The target is a DUF3303 domain-containing protein from Streptomycetaceae.

Target sequence: MRVLLTVQMDTEKANKAITGKTLAHTMKSVFERIKPEAAYFGTKDGMRTAYVVFELDEPSDIPTVAEPFFQDLGAKVTFMPVMNFDEVQAGLQKVGAS

Starting minibinder: NNEEEEEDEEVIEVLMELIDEVREARENGEEEKIIEVQFNPSWPEEVWDVIYELIFGDDYEASIKKAEKIIEKLEKRLKQ

Modelled complex:
């Protein structure tokens, strides 16, 4: 299932991760596992935020993705099901077929 | 070899684009800008450290200088 992962980082922990040069390691450890389709970086509510689109195979994979961000970045983490354009069209076809 | 040269060229291109985006955001006062970066697991963590400093750091001039040093190193490698 395609999901949008949102990682809104605690300011103090993100400061330490950037200053200590550990942020790249944290991101790499997760991204090598999930192999994101896309990653976007910015700010939200004045906090550093990553937006990551990837394929979530099973709900039991959620802790393997979320825990590094909880522990290293004190992050607020959300997973939201999303669709690309083709997936929206496929869903609308299912609605019309019933 | 071609794969290492293509990777070095890709890193240079991404870093140059990021430097331009950081400078433009500062000039226009755009503090909340979302930057897309394609993750490549074969790139050294040193490159990613600088990318995250460019995006998330508080000293953009220092992070630009670090990125320019990486670019210069890679450009010299490509000329060999």
């Amino acid at each position: 299932m395609r999901v949008l992962l949102t990682v809104q980082m605690d300011t103090e922990k993100a400061n330490k991760a950037i200053t200590g040069k550990t942020l790249a390691h944290t991101m790499k450890s997760v991204f090598e596992r999930i192999k994101p389709e896309a990653a976007y970086f910015g700010t939200k509510d004045g906090m550093r935020t990553a937006y990551v689109v990837f394929e979530l195979d099973e709900p039991s994979d959620i802790p393997t993705v979320a825990e590094p961000f909880f522990q290293d970045l004190g992050a607020k983490v959300t997973f939201m099901p999303v669709m690309n354009f083709d997936e929206v069209q496929a869903g609308l076809q299912k609605v019309g077929a019933s | 070899n071609n794969e290492e040269e293509e990777e070095d060229e890709e890193v240079i291109e991404v870093l140059m684009e990021l430097i331009d985006e950081v400078r433009e955001a500062r000039e226009n006062g755009e503090e909340e800008k979302i930057i897309e970066v394609q993750f490549n697991p074969s790139w050294p963590e040193e490159v990613w450290d600088v990318i995250y400093e460019l995006i998330f750091g508080d000293d953009y001039e220092a992070s630009i200088k670090k990125a320019e040093k990486i670019i210069e190193k890679l450009e010299k490698r490509l000329k060999q």

All structures and outcomes described here are computed predictions, not laboratory measurements.

## Trial 1: W48F

The binder's Trp48, in helix 2, only grazes the target's Ala24. Will the target be bound less tightly after W48F?

Yes, less tightly, by prediction. The variant cannot be placed reliably on the target, so no contacts explain the loss. The starting design remains the current lead.

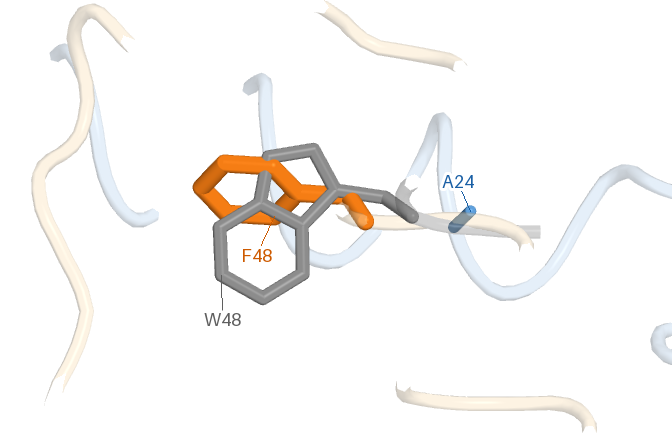
W48F near target Ala24, with the old side chain in gray, the new one in orange and the target in blue. Here and below, any dashes link polar atoms that lie close in one sampled model; the discussion ignores those that don't recur across predictions.

## Trial 2: F39M and E45V

The binder's loop residue Phe39 rests against target Lys28 and Phe31. Its Glu45, in helix 2, touches target His25 and Lys28 and hydrogen-bonds to the histidine. Do F39M and E45V leave binding intact?

Yes, predicted binding is essentially untouched, and the pair is not kept. Met39 meets target Phe31 and Phe41, while Val45 meets Ala24 and His25. New contacts, including a backbone hydrogen bond from binder Pro41 to target Lys28, may offset the lost bond to His25.

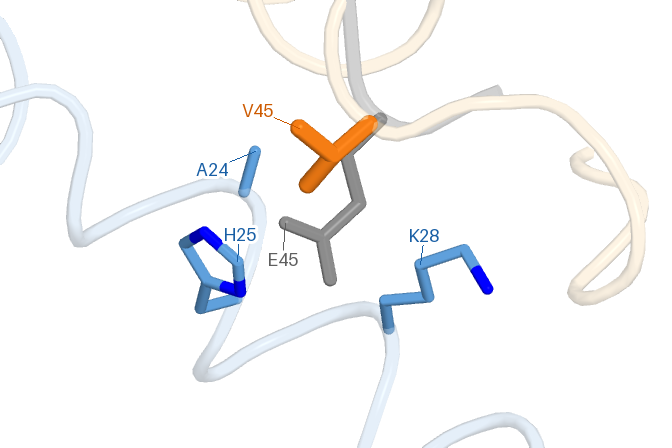
E45V beside target Ala24, His25 and Lys28.

## Trial 3: Y52F and F56W

In binder helix 2, Tyr52 lies against target Leu23, Ala24, Met27 and Phe41. Binder Phe56 touches target Met9, Ile18, Leu23, Phe41 and Arg48, its backbone hydrogen-bonding to the arginine. Is this a worse binder after Y52F and F56W than the current lead?

No, it is predicted to bind far better, and it becomes the current lead. Phe52 keeps the same neighbors. Trp56 gives up Ile18 and the bond to Arg48, but reaches target Thr49 and hydrogen-bonds to the backbone of Gly42. Shedding a hydroxyl and enlarging a ring plausibly both suit this mostly nonpolar surface, though neither can be credited alone.

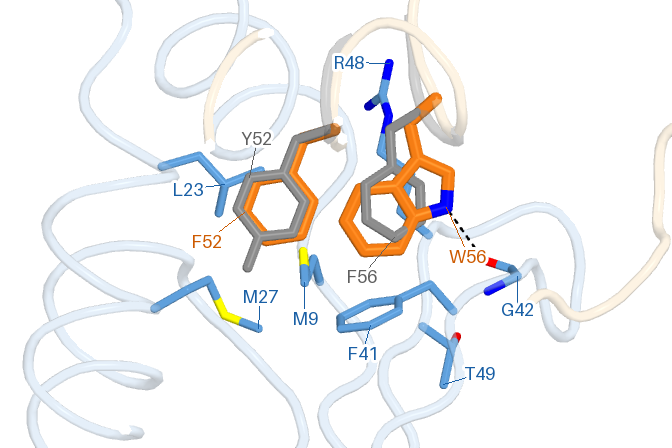
Y52F and F56W among target Met9, Leu23, Met27, Phe41, Gly42, Arg48 and Thr49.

## Trial 4: I55E

Ile55, in binder helix 2, leans on the target's Phe41. Would the I55E variant bind less well than the current lead?

Yes, far less well in the prediction, and it is discarded. No dependable bound structure emerges. The likely cost is placing a charged carboxylate against an aromatic ring that hydrocarbon used to cover.

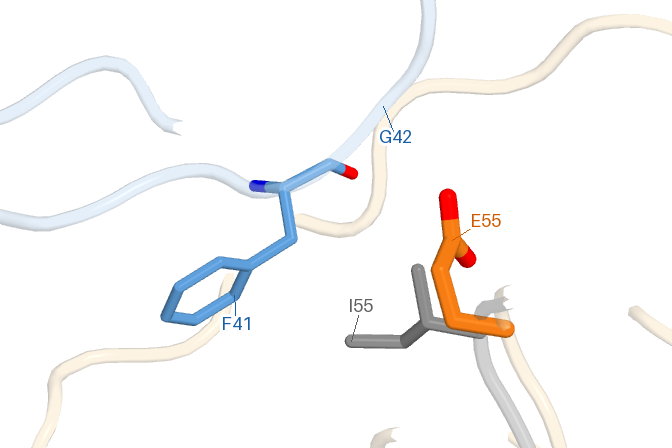
I55E next to target Phe41 and Gly42.

## Trial 5: Q38V and D49I

The binder's loop residue Gln38 brushes target Glu37, and its Asp49, in helix 2, contacts target Lys21 and Ala24. Would you expect Q38V and D49I to loosen the binder's hold?

No, the modelled hold is about unchanged, and the current lead stays. Val38 makes no lasting contact, while Ile49 touches the same residues as the aspartate. A backbone hydrogen bond to target Lys28 passes from binder Trp43 to Pro41, which looks like an even exchange.

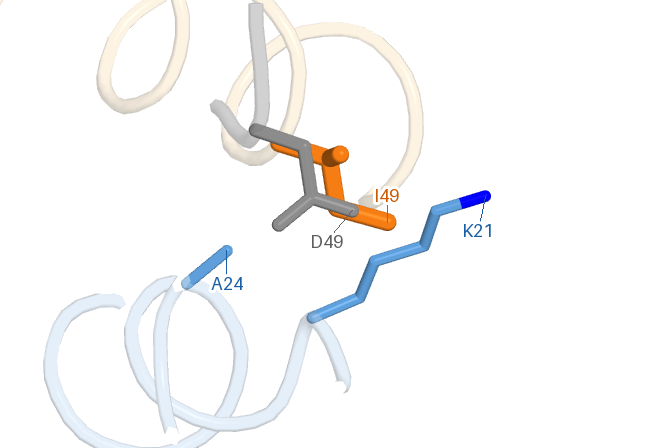
D49I beside target Lys21 and Ala24.

## Trial 6: Q38Y

Binder Gln38, with its faint touch on target Glu37, now changes alone. Will the target be bound less tightly after Q38Y?

Yes, predicted binding is far weaker, so glutamine stays. Tyr38 finds no steady partner, and binder Trp56 gains contact with target Ile18. These contacts do not explain so large a loss.

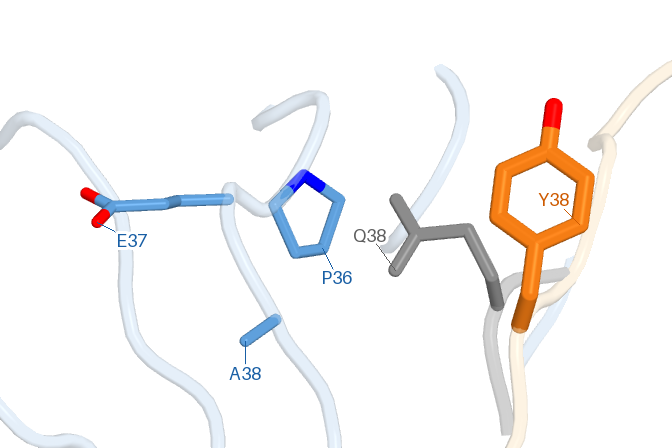
Q38Y near target Pro36, Glu37 and Ala38.

## Trial 7: D49Y

Asp49 of binder helix 2 sits against the target's Lys21 and Ala24. Does D49Y leave binding intact?

Yes, and it improves predicted binding, giving a new current lead. Tyr49 rests on Lys21 alone, and its ring may suit the hydrocarbon stretch of that side chain. Changes elsewhere could also help: binder Lys66 is no longer close to the like-charged Lys21, and target Lys28 gains a contact with binder Glu45 and a hydrogen bond to the backbone of binder Pro41.

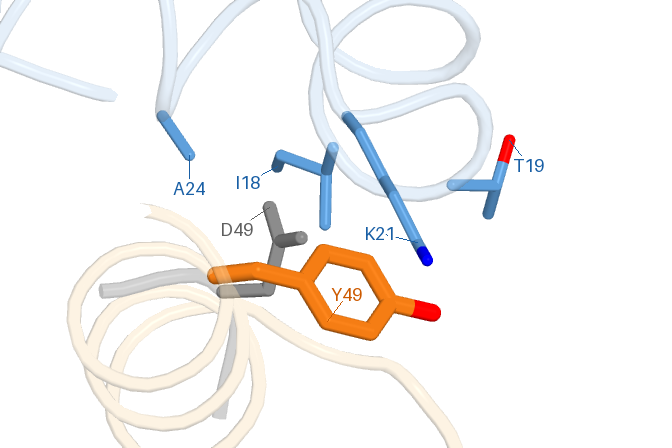
D49Y with target Ile18, Thr19, Lys21 and Ala24.

## Trial 8: W48F and E53L

In binder helix 2, Trp48 now lies against target Ala24, Met27, Lys28 and Phe31, while Glu53 just reaches target Ile18. Is this a worse binder after W48F and E53L than the current lead?

No, it is computed to bind better, and both mutations carry forward. Phe48 keeps those contacts except Phe31, and Leu53 still only skims Ile18. Binder Glu46 forms a salt bridge with target Lys21, and binder Glu45 adds contact with target Ala24 and a hydrogen bond to the His25 backbone. Binder Trp56 loses its bond to target Gly42.

W48F alone was unfavorable in the starting design, so either Leu53 compensates or the intervening mutations have changed what position 48 needs.

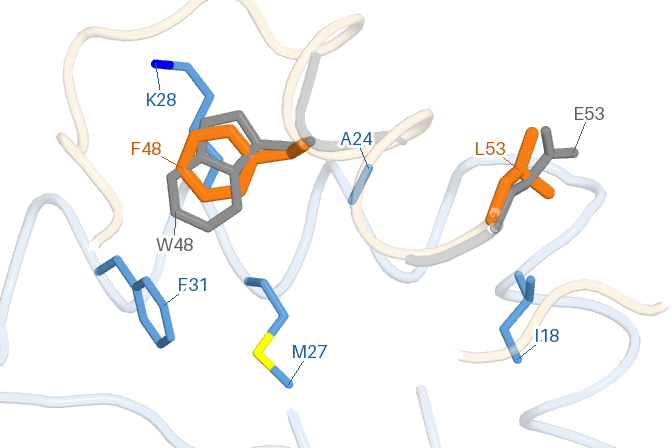
W48F and E53L with target Ile18, Ala24, Met27, Lys28 and Phe31.

## Trial 9: E46W and F52W

On binder helix 2, Glu46 pairs with target Lys21, and Phe52 nestles among target Leu23, Ala24, Met27 and Phe41. Would a variant with E46W and F52W bind less well than the current lead?

Yes, it is predicted to bind far less well and is dropped. Trp46 loses the salt bridge and finds no steady replacement. Trp52 keeps the same neighbors, but binder Glu45 and Phe48 lose some contact with the target helix. The bigger ring at 52 may push the helices apart, although the two mutations are not tested separately.

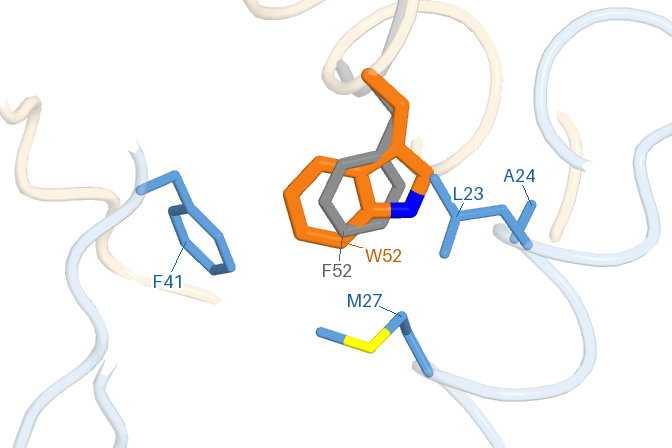
F52W among target Leu23, Ala24, Met27 and Phe41.

## Trial 10: W56V

Trp56, in binder helix 2, spans target Met9, Ile18, Leu23, Phe41, Arg48 and Thr49. Would you expect W56V to loosen the binder's hold?

Yes, the predicted hold loosens greatly, and tryptophan is retained. The variant has no trustworthy position on the target. Valine is probably too small for a pocket that either phenylalanine or tryptophan can reach across.

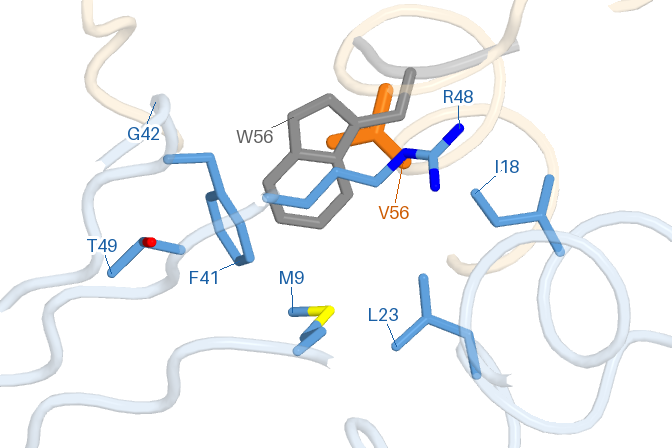
W56V amid target Met9, Ile18, Leu23, Phe41, Gly42, Arg48 and Thr49.

## Trial 11: F39I and E61K

The binder's loop residue Phe39 touches target Phe31 and Phe41, while its Glu61, in helix 3, has no regular partner. Will the target be bound less tightly after F39I and E61K?

No, about equally tightly as modelled, and neither is adopted. Ile39 reaches both aromatic rings, and Lys61 remains unengaged. Position 39 seems to accept nonpolar bulk without a ring. The salt bridge between binder Glu46 and target Lys21 is among the contacts lost, with no evident net cost.

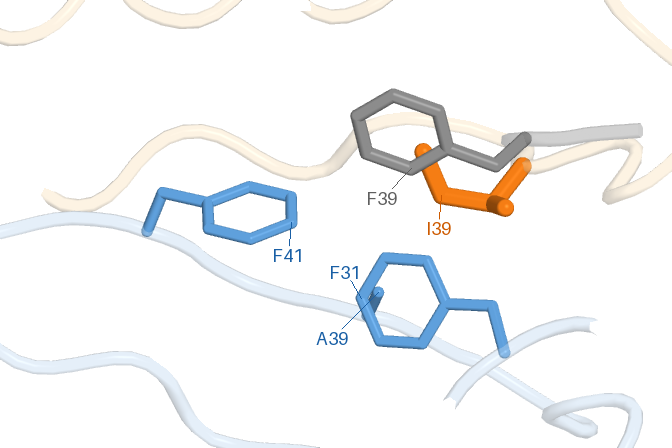
F39I beside target Phe31, Ala39 and Phe41.

## Trial 12: D58P and S63D

Neither Asp58, in a binder loop, nor Ser63, in binder helix 3, consistently touches the target. Do D58P and S63D leave binding intact?

Yes, computed binding is essentially the same, so the current lead stands. Pro58 and binder Tyr49 both reach target Thr19, while Asp63 makes no stable contact. The gains may be too peripheral to matter, or may be cancelled as binder Glu45 and Glu46 lose their bonds to the target's His25 backbone and Lys21.

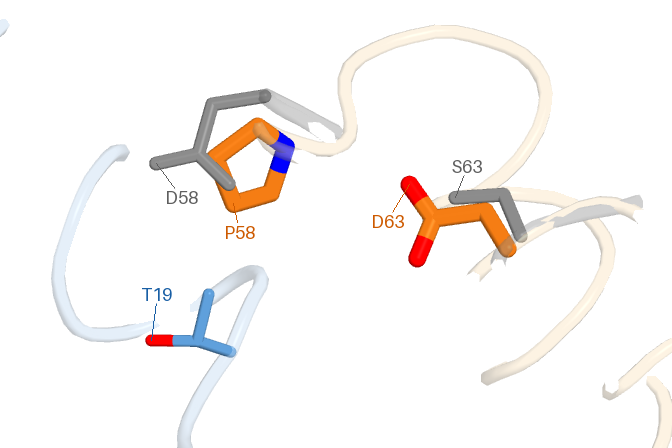
D58P and S63D with target Thr19.

## Trial 13: Y49H

Tyr49, in binder helix 2, lies along target Lys21. Is this a worse binder after Y49H than the current lead?

No, it is expected to bind about the same, and tyrosine stays. His49 keeps the Lys21 contact and hydrogen-bonds to the backbone of target Ile18, while binder Glu45 and Glu46 lose the same bonds as in the previous trial. A flat ring may be what counts here, since histidine matches tyrosine, whereas isoleucine, paired with Q38V, only matched aspartate.

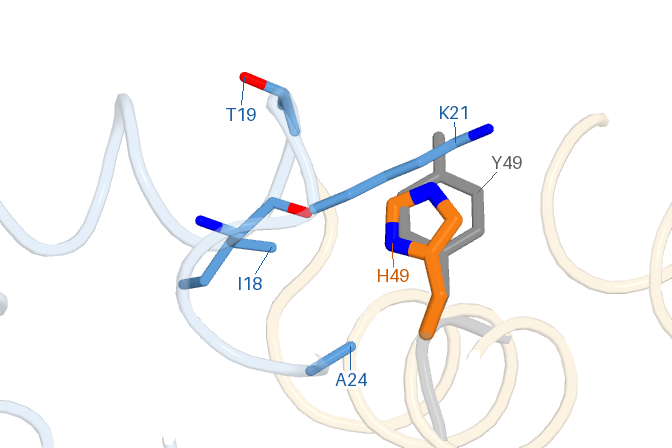
Y49H with target Ile18, Thr19, Lys21 and Ala24.

## Trial 14: E36D and E45N

Glu36, on the binder's strand, rests on target Tyr40. Binder Glu45 touches target Ala24 and His25, hydrogen-bonding to the histidine's side chain and backbone. Would a variant with E36D and E45N bind less well than the current lead?

Yes, far less well by prediction, and it is set aside. Asp36 still meets Tyr40, but Asn45 leaves Ala24 and His25 and touches only target Lys28. Losing that footing on the target helix is a plausible cause, though shortening residue 36 may contribute.

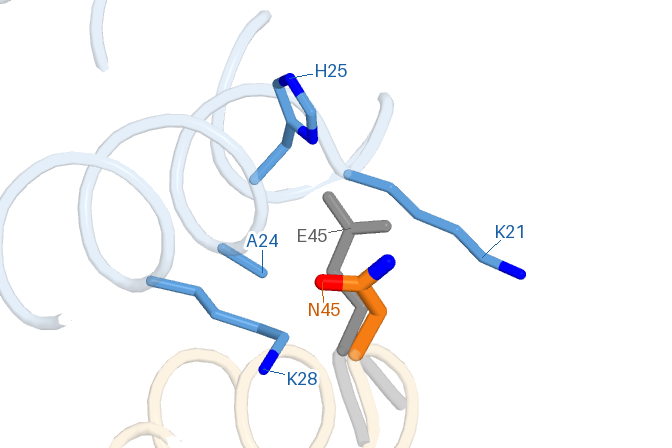
E45N near target Lys21, Ala24, His25 and Lys28.

## Trial 15: E32Q and I34L

In the loop before the binder's strand, Glu32 grazes target Thr43 and Ile34 contacts target Tyr40. Would you expect E32Q and I34L to loosen the binder's hold?

No, the predicted hold is much the same, and the current lead is unchanged. Gln32 stays at the fringe of Thr43, and Leu34 shifts to target Tyr51. Trading one tyrosine neighbor for another appears to cost little.

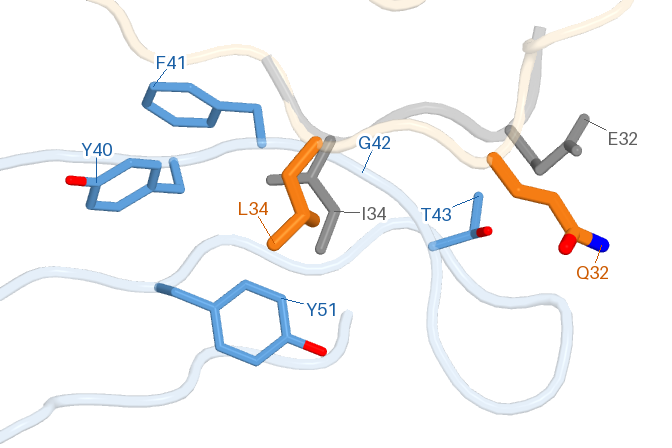
I34L and E32Q with target Tyr40, Phe41, Gly42, Thr43 and Tyr51.

## Trial 16: S42M and E45D

The binder's loop residue Ser42 lightly brushes target Lys28, and its Glu45 engages target Ala24 and His25. Will the target be bound less tightly after S42M and E45D?

Yes, less tightly as computed, so neither is kept. Met42 hardly touches Lys28 either, and Asp45 abandons Ala24 and His25 for that lysine. Aspartate preserves the charge yet shifts as asparagine did, suggesting that contact with His25 matters more than charge. Valine kept that contact and was tolerated, though each of these variants carried a second mutation.

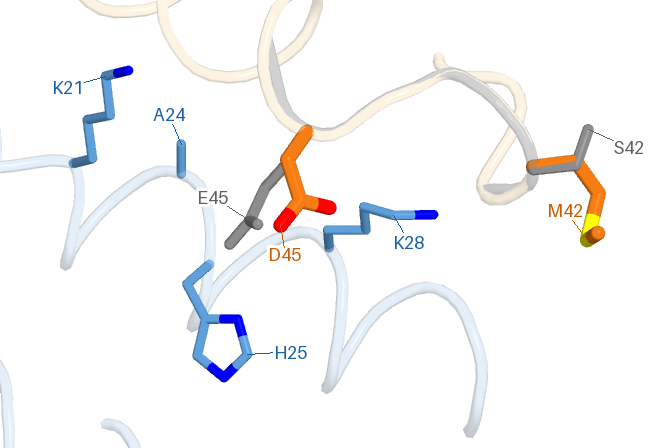
E45D and S42M near target Lys21, Ala24, His25 and Lys28.

## Trial 17: D8Y

Asp8, in binder helix 1, has no persistent contact with the target. Does D8Y leave binding intact?

Yes, predicted binding is essentially untouched, and the mutation is not carried forward. Tyr8 finds no partner either, and is probably too far from the interface for its ring to be useful.

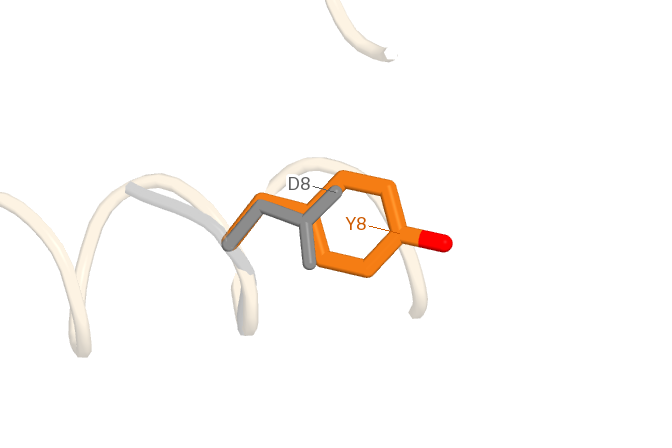
D8Y, with no target residue close enough to be drawn.

## Trial 18: S42W and F48Y

Binder Ser42 skims target Lys28 from its loop, while Phe48, in binder helix 2, presses on target Ala24, Met27 and Lys28. Is this a worse binder after S42W and F48Y than the current lead?

No, it is modelled to bind about the same, and the current lead stays. Trp42 reaches target Glu32, and Tyr48 adds target Phe31 to its existing neighbors. Binder Glu45 loses its bond to the target's His25 backbone. There seems to be room for both larger side chains, but no net reward.

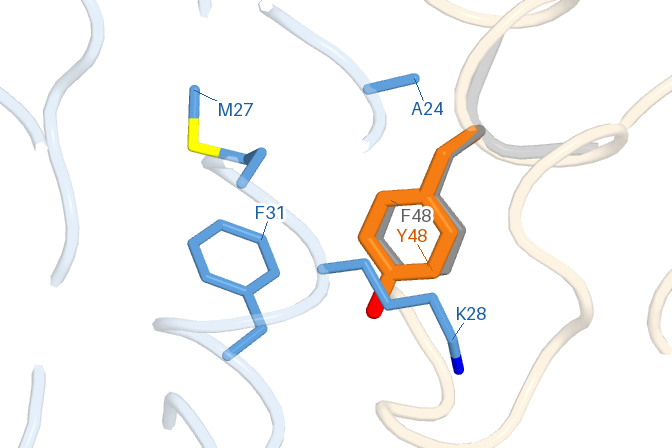
F48Y against target Ala24, Met27, Lys28 and Phe31.

## Trial 19: E36K and F48Q

Glu36, on the binder's strand, lies against target Tyr40, and binder Phe48 covers target Ala24, Met27 and Lys28. Would a variant with E36K and F48Q bind less well than the current lead?

Yes, it is predicted to bind far less well and is rejected. No reliable complex is available to inspect. Replacing the ring at 48 with a polar amide could remove nonpolar packing, and reversing the charge at 36 could also hurt, but their effects cannot be separated.

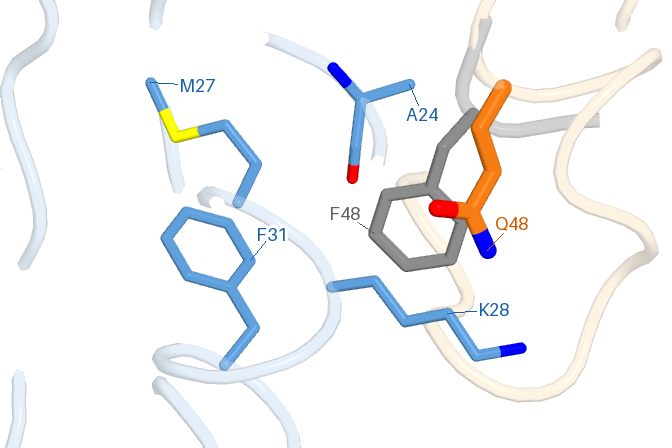
F48Q with target Ala24, Met27, Lys28 and Phe31.

## What this target wants

The best design overall comes from trial 8. It carries W48F, D49Y, Y52F, E53L and F56W, and is predicted to bind far better than the start, with a confidently modelled interface.

Final sequence: NNEEEEEDEEVIEVLMELIDEVREARENGEEEKIIEVQFNPSWPEEVFYVIFLLIWGDDYEASIKKAEKIIEKLEKRLKQ

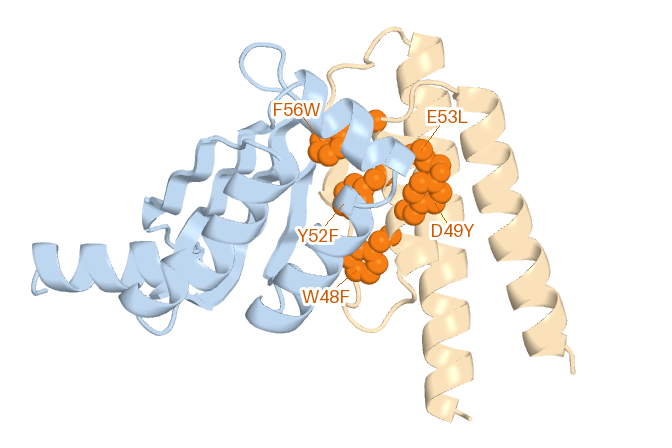
The whole final complex, with the target pale blue, the binder pale orange and the side chains that differ from the start as orange spheres.

The predictions favor a binder that pairs a strand with the target's sheet and lays a helix across the nonpolar surface beside it. Binder Ile35 and Val37 make backbone hydrogen bonds with target Phe41 and Ala39, while binder Ile34 and Glu36 cover target Tyr40. Nearby, binder position 39 accepts phenylalanine, methionine or isoleucine.

On binder helix 2, the favored core is phenylalanine at 52, nonpolar isoleucine at 55 and a large aromatic, tryptophan, at 56, all gathered around target Phe41. Position 48 appears to prefer an aromatic ring, with the choice depending on the surrounding sequence; phenylalanine's gain comes together with leucine at 53. Position 49 does well with tyrosine or histidine against target Lys21, and position 45 with a side chain such as glutamate that stays on target His25. The salt bridge from binder Glu46 looks dispensable.

The predictions argue against glutamate at binder position 55, a small side chain such as valine at 56, and tyrosine at 38. On the weaker evidence of paired mutations, they also disfavor tryptophans at 46 and 52, short polar residues at 45, and glutamine at 48 combined with lysine at 36. Extra contacts at the rim, from binder positions 42 or 58, bring no clear predicted gain.